# Substitutions in a minibinder against an EndoU domain-containing protein

The target site, on an EndoU domain-containing protein from Bacillaceae, mixes charged and polar side chains with tyrosine rings and exposed backbone. A binder must cover this surface while compensating the polar groups for the water they lose. The starting design is a helical minibinder of 88 residues. No design here has been made or tested; all structures and binding effects are computed.

Target sequence: MKSDTKITIGEETKVKKFIDSIDDLKDTGNFRDDRAVKHVFEGEINARGQAVGYHSEVMPNSPGRPIPGTESSPNQYGVYRAEIEVNGVPKTSNGGISTFFPKDWDAQEIVNAINEAYRNKQFVPGTRNTYVGDLPNGMEIQMYINGDGKIISAYPLY

Starting binder sequence: MTIYQRLLAALEAIDPDLAEELRRAARERARRAGLTVSEDSLSPREAVALQQAISIVLARRRGSPNYADIEAVAERFLDELTQFLADQ

Each round alters the template, the best design so far, and is compared with it. Substitutions are always in the binder, and target residues are identified as such.

Round 1. Against the target, the D79W+Q88T variant is predicted to perform far worse than the template. In the template, D79 in helix 4 forms a salt bridge with target R128, and the terminal Q88 hydrogen-bonds to target G53, H55, K91 and S93. The variant cannot be placed reliably, so its contacts are unknown and neither substitution can be singled out.

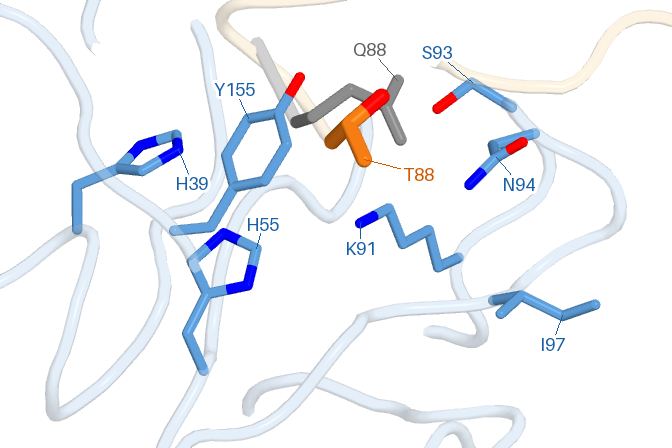
Q88T near target K91, S93 and Y155, with the old side chain gray, the new one orange and target residues blue. In every panel, a dashed line is a polar contact in that particular model; the discussion ignores those that don't recur across predictions.

Round 2. The S55Y+E75A variant shows essentially unchanged predicted binding, and the template stays. In helix 3, Y55 trades serine's hydrogen bond to the backbone of target G126 for packing. In helix 4, A75 gives up a salt bridge with target R128, which binder L78 also leaves. New packing of binder V48 against target V124 and T127 may offset these losses.

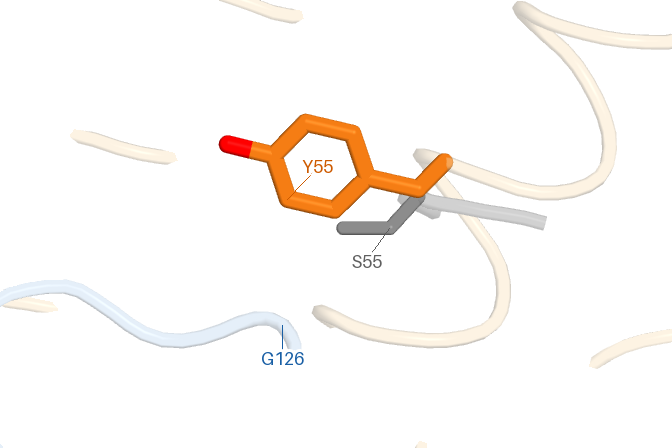
S55Y beside target G126.

Round 3. For the Q52K+F84V variant, the computed affinity declines sharply. The original Q52 in helix 3 hydrogen-bonds to the backbone of target P125, and F84 in helix 4 rests on target N94. The pair adds a charge and removes a ring, but yields no dependable bound structure to explain the decline.

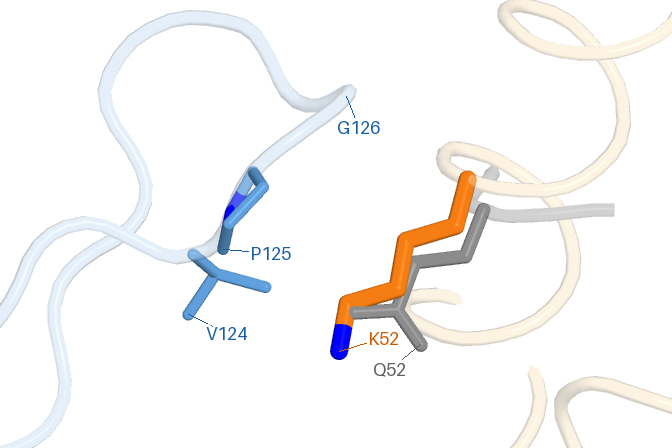
Q52K beside target V124, P125 and G126.

Round 4. The F84N+D87I variant is predicted to perform much worse than the template. N84 loses the contact with target N94. In helix 4, I87 still touches target V52, but lacks aspartate's salt bridge with target R48 and backbone hydrogen bond with target G53. Binder Q88 also loses its bonds to target K91 and S93, suggesting that the disturbance spreads along the chain.

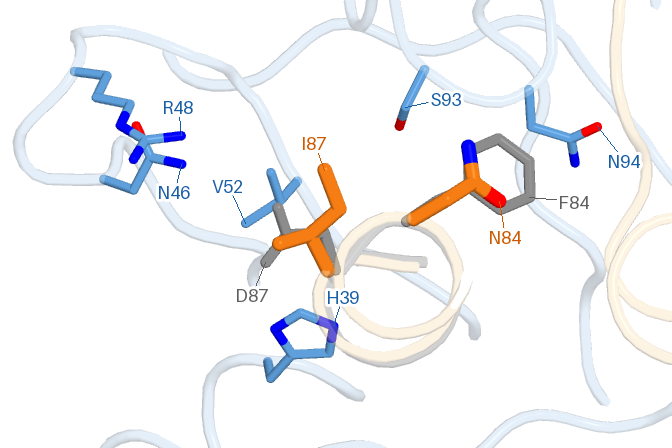
F84N+D87I with target R48, V52, S93 and N94.

Round 5. The Q51M variant shows better predicted binding and becomes the template. Both side chains pack from helix 3 against target T127, but methionine plausibly costs less to bury than an amide. Binder V48 gains packing with target V124 and T127, while binder S55 loses its bond to target G126, and binder L78 and T82 lose their packing with target R128.

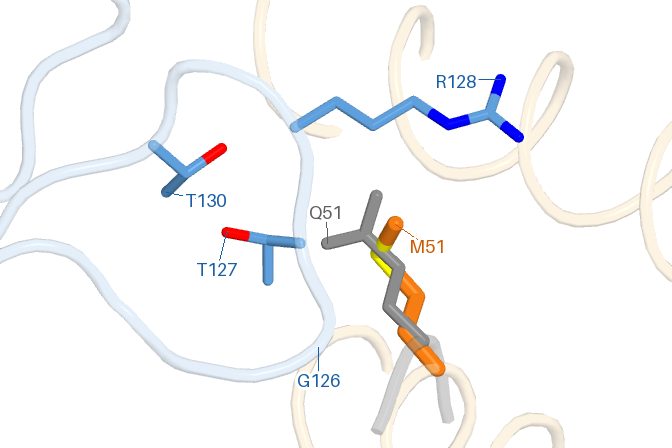
Q51M with target G126, T127, R128 and T130.

Round 6. For the F84W variant, the modelled affinity declines. The larger ring reaches target S93 as well as N94. However, binder D87 loses its salt bridge with target R48, and binder Q88 loses a hydrogen bond to target N94. Accommodating the indole in this template may cost more than its extra packing returns.

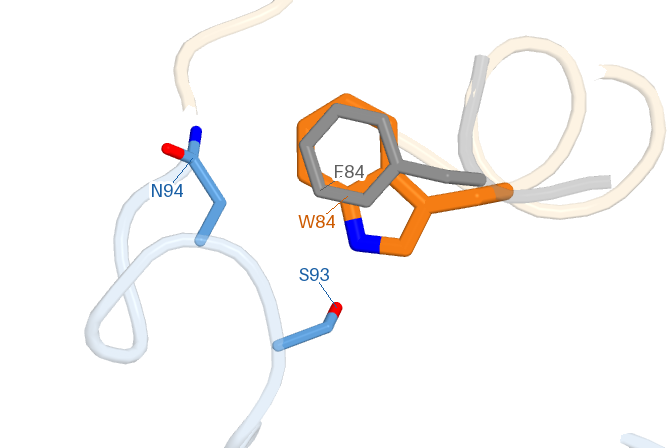
F84W beside target S93 and N94.

Round 7. The R45V+T82F variant is expected to perform far worse than the template. In helix 3, V45 still touches target L157 but cannot reproduce arginine's salt bridge with target E140 or its bond to the backbone of target Y158. In helix 4, F82 lies against target R128, whereas threonine meets target Y144. The lost polar contacts are a likely cause, although the two effects are not separated.

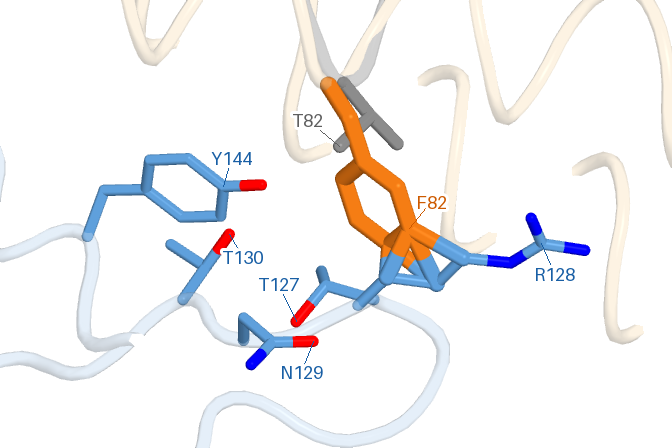
T82F with target R128, N129, T130 and Y144.

Round 8. The L78F+Q88M variant shows much poorer predicted binding. In helix 4, F78 packs against target R128, which leucine only grazes. M88 retains backbone hydrogen bonds, but its thioether cannot replace glutamine's side-chain bonds to target K91, S93 and N94. That loss may outweigh the added packing.

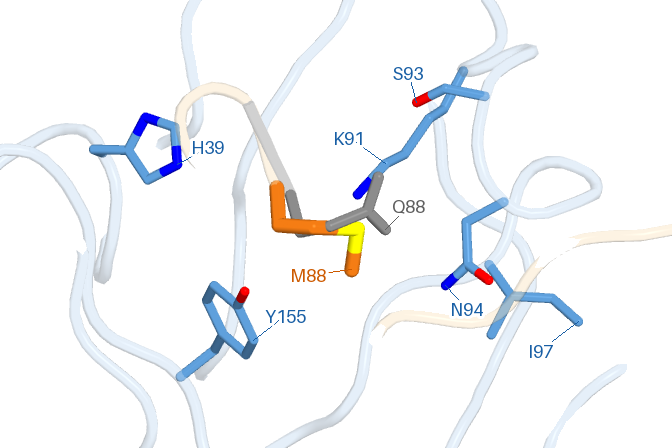
Q88M with target K91, S93, N94 and Y155.

Round 9. For the Q88T variant, the predicted affinity declines steeply. Threonine keeps the backbone bonds to target G53 and H55 and the packing with target Y155. Its side chain makes none of glutamine's bonds to target K91, S93 and N94, although its backbone bonds to that lysine. This single substitution suggests that the position needs reach as well as polarity.

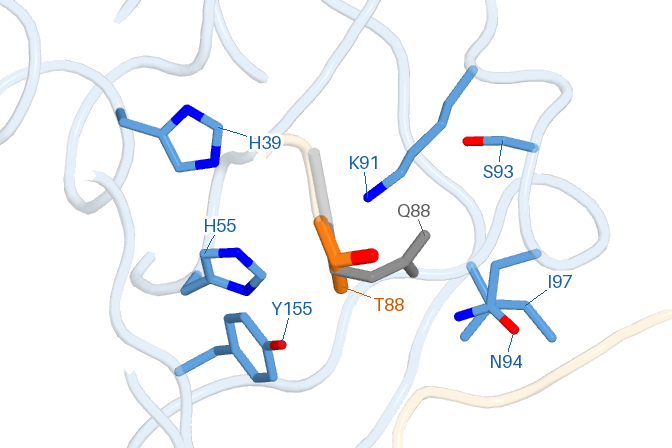
Q88T with target H55, K91, S93, N94 and Y155.

Round 10. Against the target, the Q52L+F84L variant is predicted to fare much worse than the template. L52 touches target G126 but has no amide to bond with the backbone of target P125. L84 makes no lasting contact, and binder S41 now meets target N94. As in round 4, removal of the ring accompanies the loss of binder Q88's bonds to target K91 and S93.

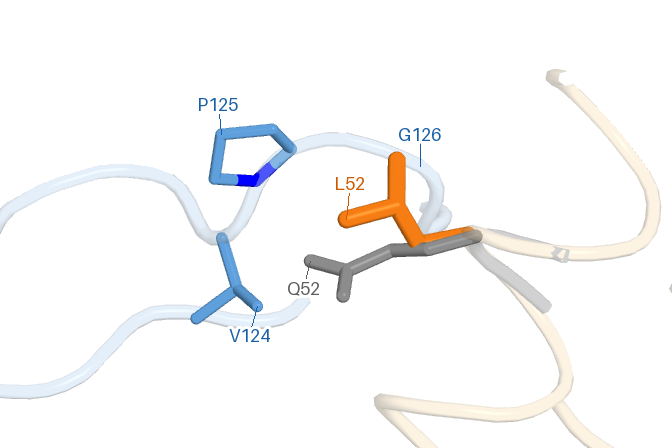
Q52L beside target V124, P125 and G126.

Round 11. The R45N variant shows far poorer computed binding. Short, neutral asparagine only brushes target Q142 and L157, giving up the salt bridge with target E140 and the bond to target Y158. Binder Q88 also loses its backbone bond with target G53. Together with round 7, this points to a need for arginine's length and charge.

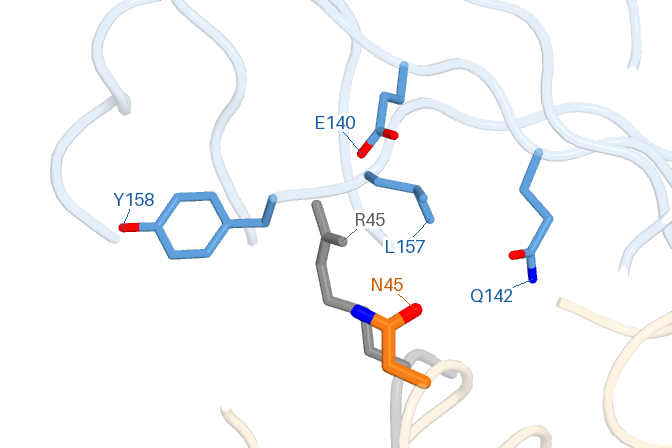
R45N with target E140, Q142, L157 and Y158.

Round 12. For the V48H+L85Q variant, the modelled affinity drops sharply. In helix 3, H48 keeps valine's contact with target V124 but loses target T127. In helix 4, Q85 keeps a backbone bond to target Y155 and adds side-chain bonds to target Q142 and Y155, while binder Q88 loses its bond with target G53. The new bonds may not repay the burial of two polar groups.

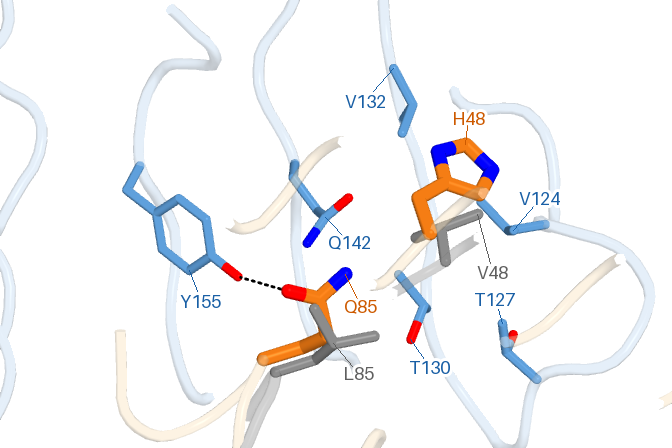
V48H+L85Q with target V124, T127, Q142 and Y155.

Round 13. The D79A variant is predicted to perform on par with the template and is not carried forward. Alanine removes the salt bridge with target R128, while binder T82 regains packing against that arginine. The bridge appears to contribute little on balance, as is common for ion pairs that compete with water.

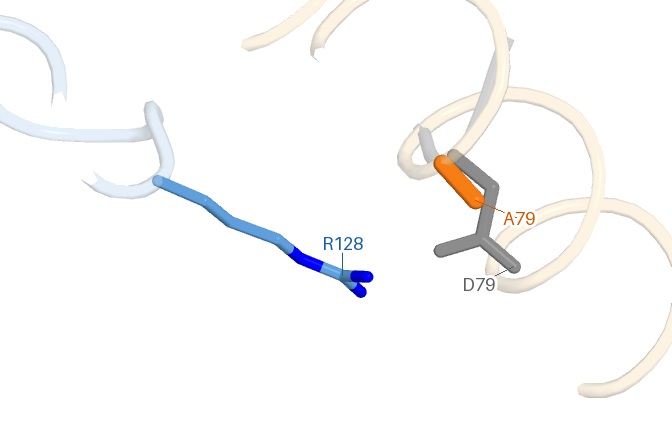
D79A beside target R128.

Round 14. The F84I variant shows poorer predicted binding. Branched isoleucine fails to hold the ring's contact with target N94, which binder S41 and S43 now engage. Binder Q88 again loses its bonds to target K91 and S93, so an aromatic residue at 84 probably helps to position the terminal glutamine.

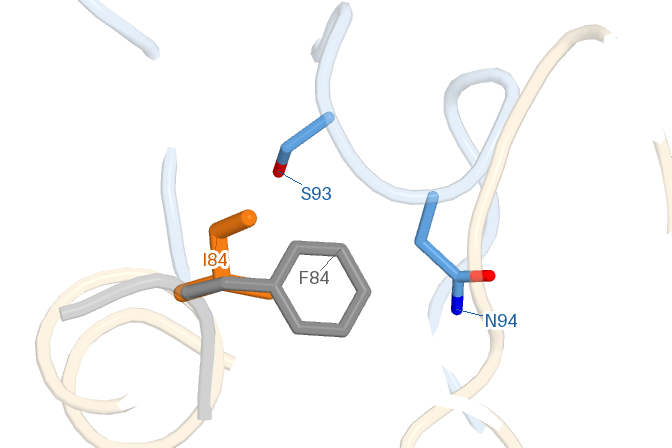
F84I beside target S93 and N94.

Round 15. For the L85F+D87S variant, the computed affinity declines greatly. F85 packs against target T130 and Q142, and its backbone bond shifts from target Y155 to target S153. S87 keeps contact with target V52 and gains a backbone bond with target G53, but loses the salt bridge with target R48. Added bulk, lost charge or both could be responsible.

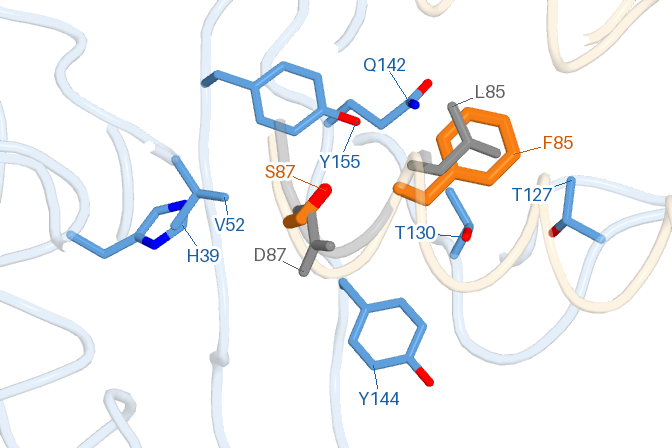
L85F+D87S with target V52, T130, Q142 and Y155.

Round 16. The F84W+L85G variant is predicted to perform better than the template and replaces it. W84 covers target S93 as well as N94, and G85 keeps the backbone bond to target Y155. Binder Q52 gains packing with target V124, and binder S55 both bonds to and touches target G126. Binder V48 loses its packing, and binder Q88 its bond to target N94. Since F84W alone is unfavorable on the same template, glycine makes the difference in this pair, perhaps by giving the helix room to settle with the indole. L85G is not tried alone.

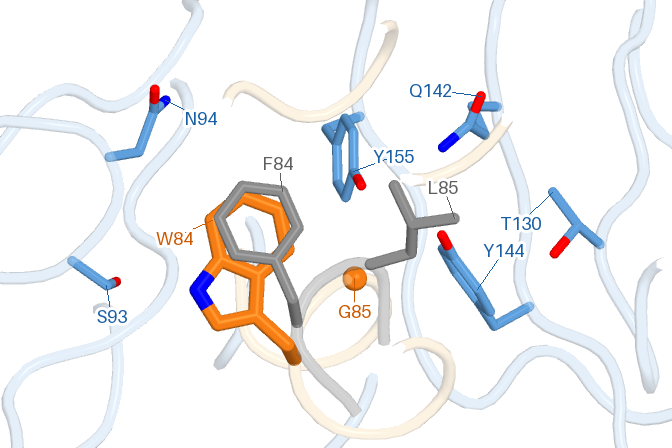
F84W+L85G with target S93, N94, Q142, Y144 and Y155.

Round 17. The T82Q variant shows poorer modelled binding. Glutamine retains threonine's packing with target R128 and Y144 and adds hydrogen bonds to target R128, N129 and T130. However, binder Q52 and S55 lose their packing with target V124 and G126. The longer side chain may disturb the fit between this target loop and helix 3.

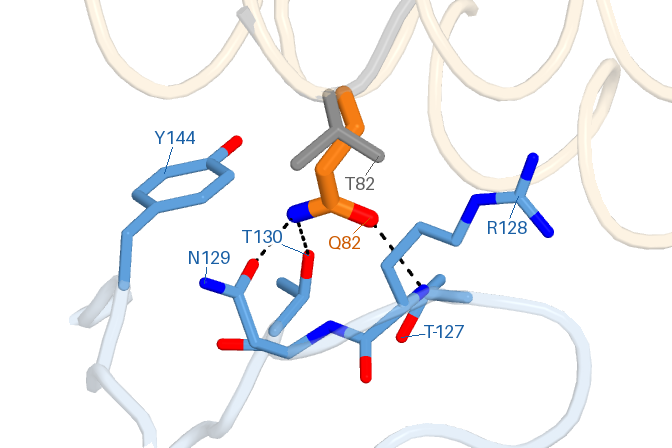
T82Q with target R128, N129, T130 and Y144.

Round 18. For the V48R variant, the predicted affinity falls steeply. Valine makes only glancing contacts, whereas the new arginine lies against target V124 and hydrogen-bonds to target Q142. Binder T82 loses contact with target Y144, and binder W84 with target S93, suggesting that the large, charged group crowds the interface.

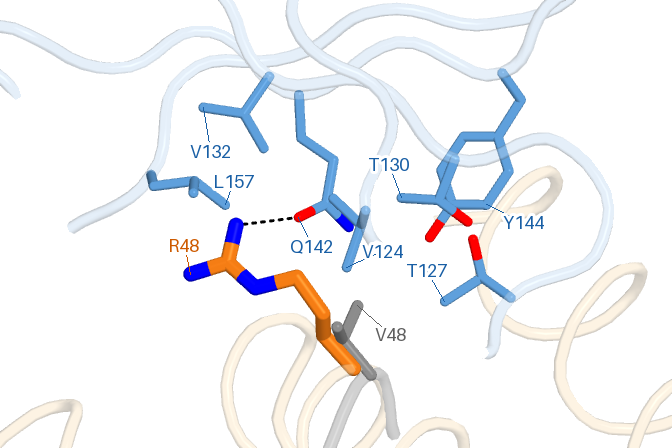
V48R with target V124, T127, Q142 and Y144.

The best design overall comes from round 16 and carries Q51M+F84W+L85G. It is predicted to bind far better than the starting design, and its interface is modelled with confidence.

Final binder sequence: MTIYQRLLAALEAIDPDLAEELRRAARERARRAGLTVSEDSLSPREAVALMQAISIVLARRRGSPNYADIEAVAERFLDELTQWGADQ

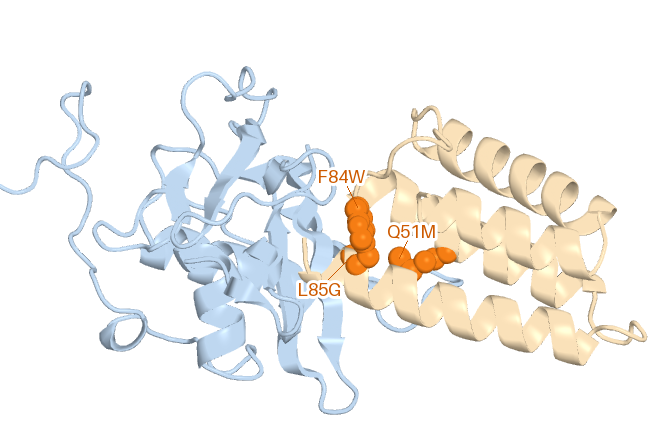
The whole final complex, with the target pale blue, the binder pale orange and side chains that differ from the start as orange spheres.

The predictions favor two long polar side chains as anchors: binder R45, which pairs with target E140 and reaches the backbone of target Y158, and binder Q88, whose amide bonds to target K91 and S93. They also favor methionine at binder position 51 against target T127, and an aromatic ring at 84 against target N94, best as tryptophan combined with glycine at 85. The backbone of binder residues 85 to 88 supplies further hydrogen bonds. Keeping binder Q52 and D87 is prudent, although they are changed only in pairs, while either salt bridge to target R128 appears individually dispensable.

In the binder, the predictions argue against shorter or nonpolar anchors, non-aromatic residues at 84, and larger polar residues at 48 or 82. Added hydrogen bonds bring no predicted benefit in the variants where they come at the expense of the surrounding fit.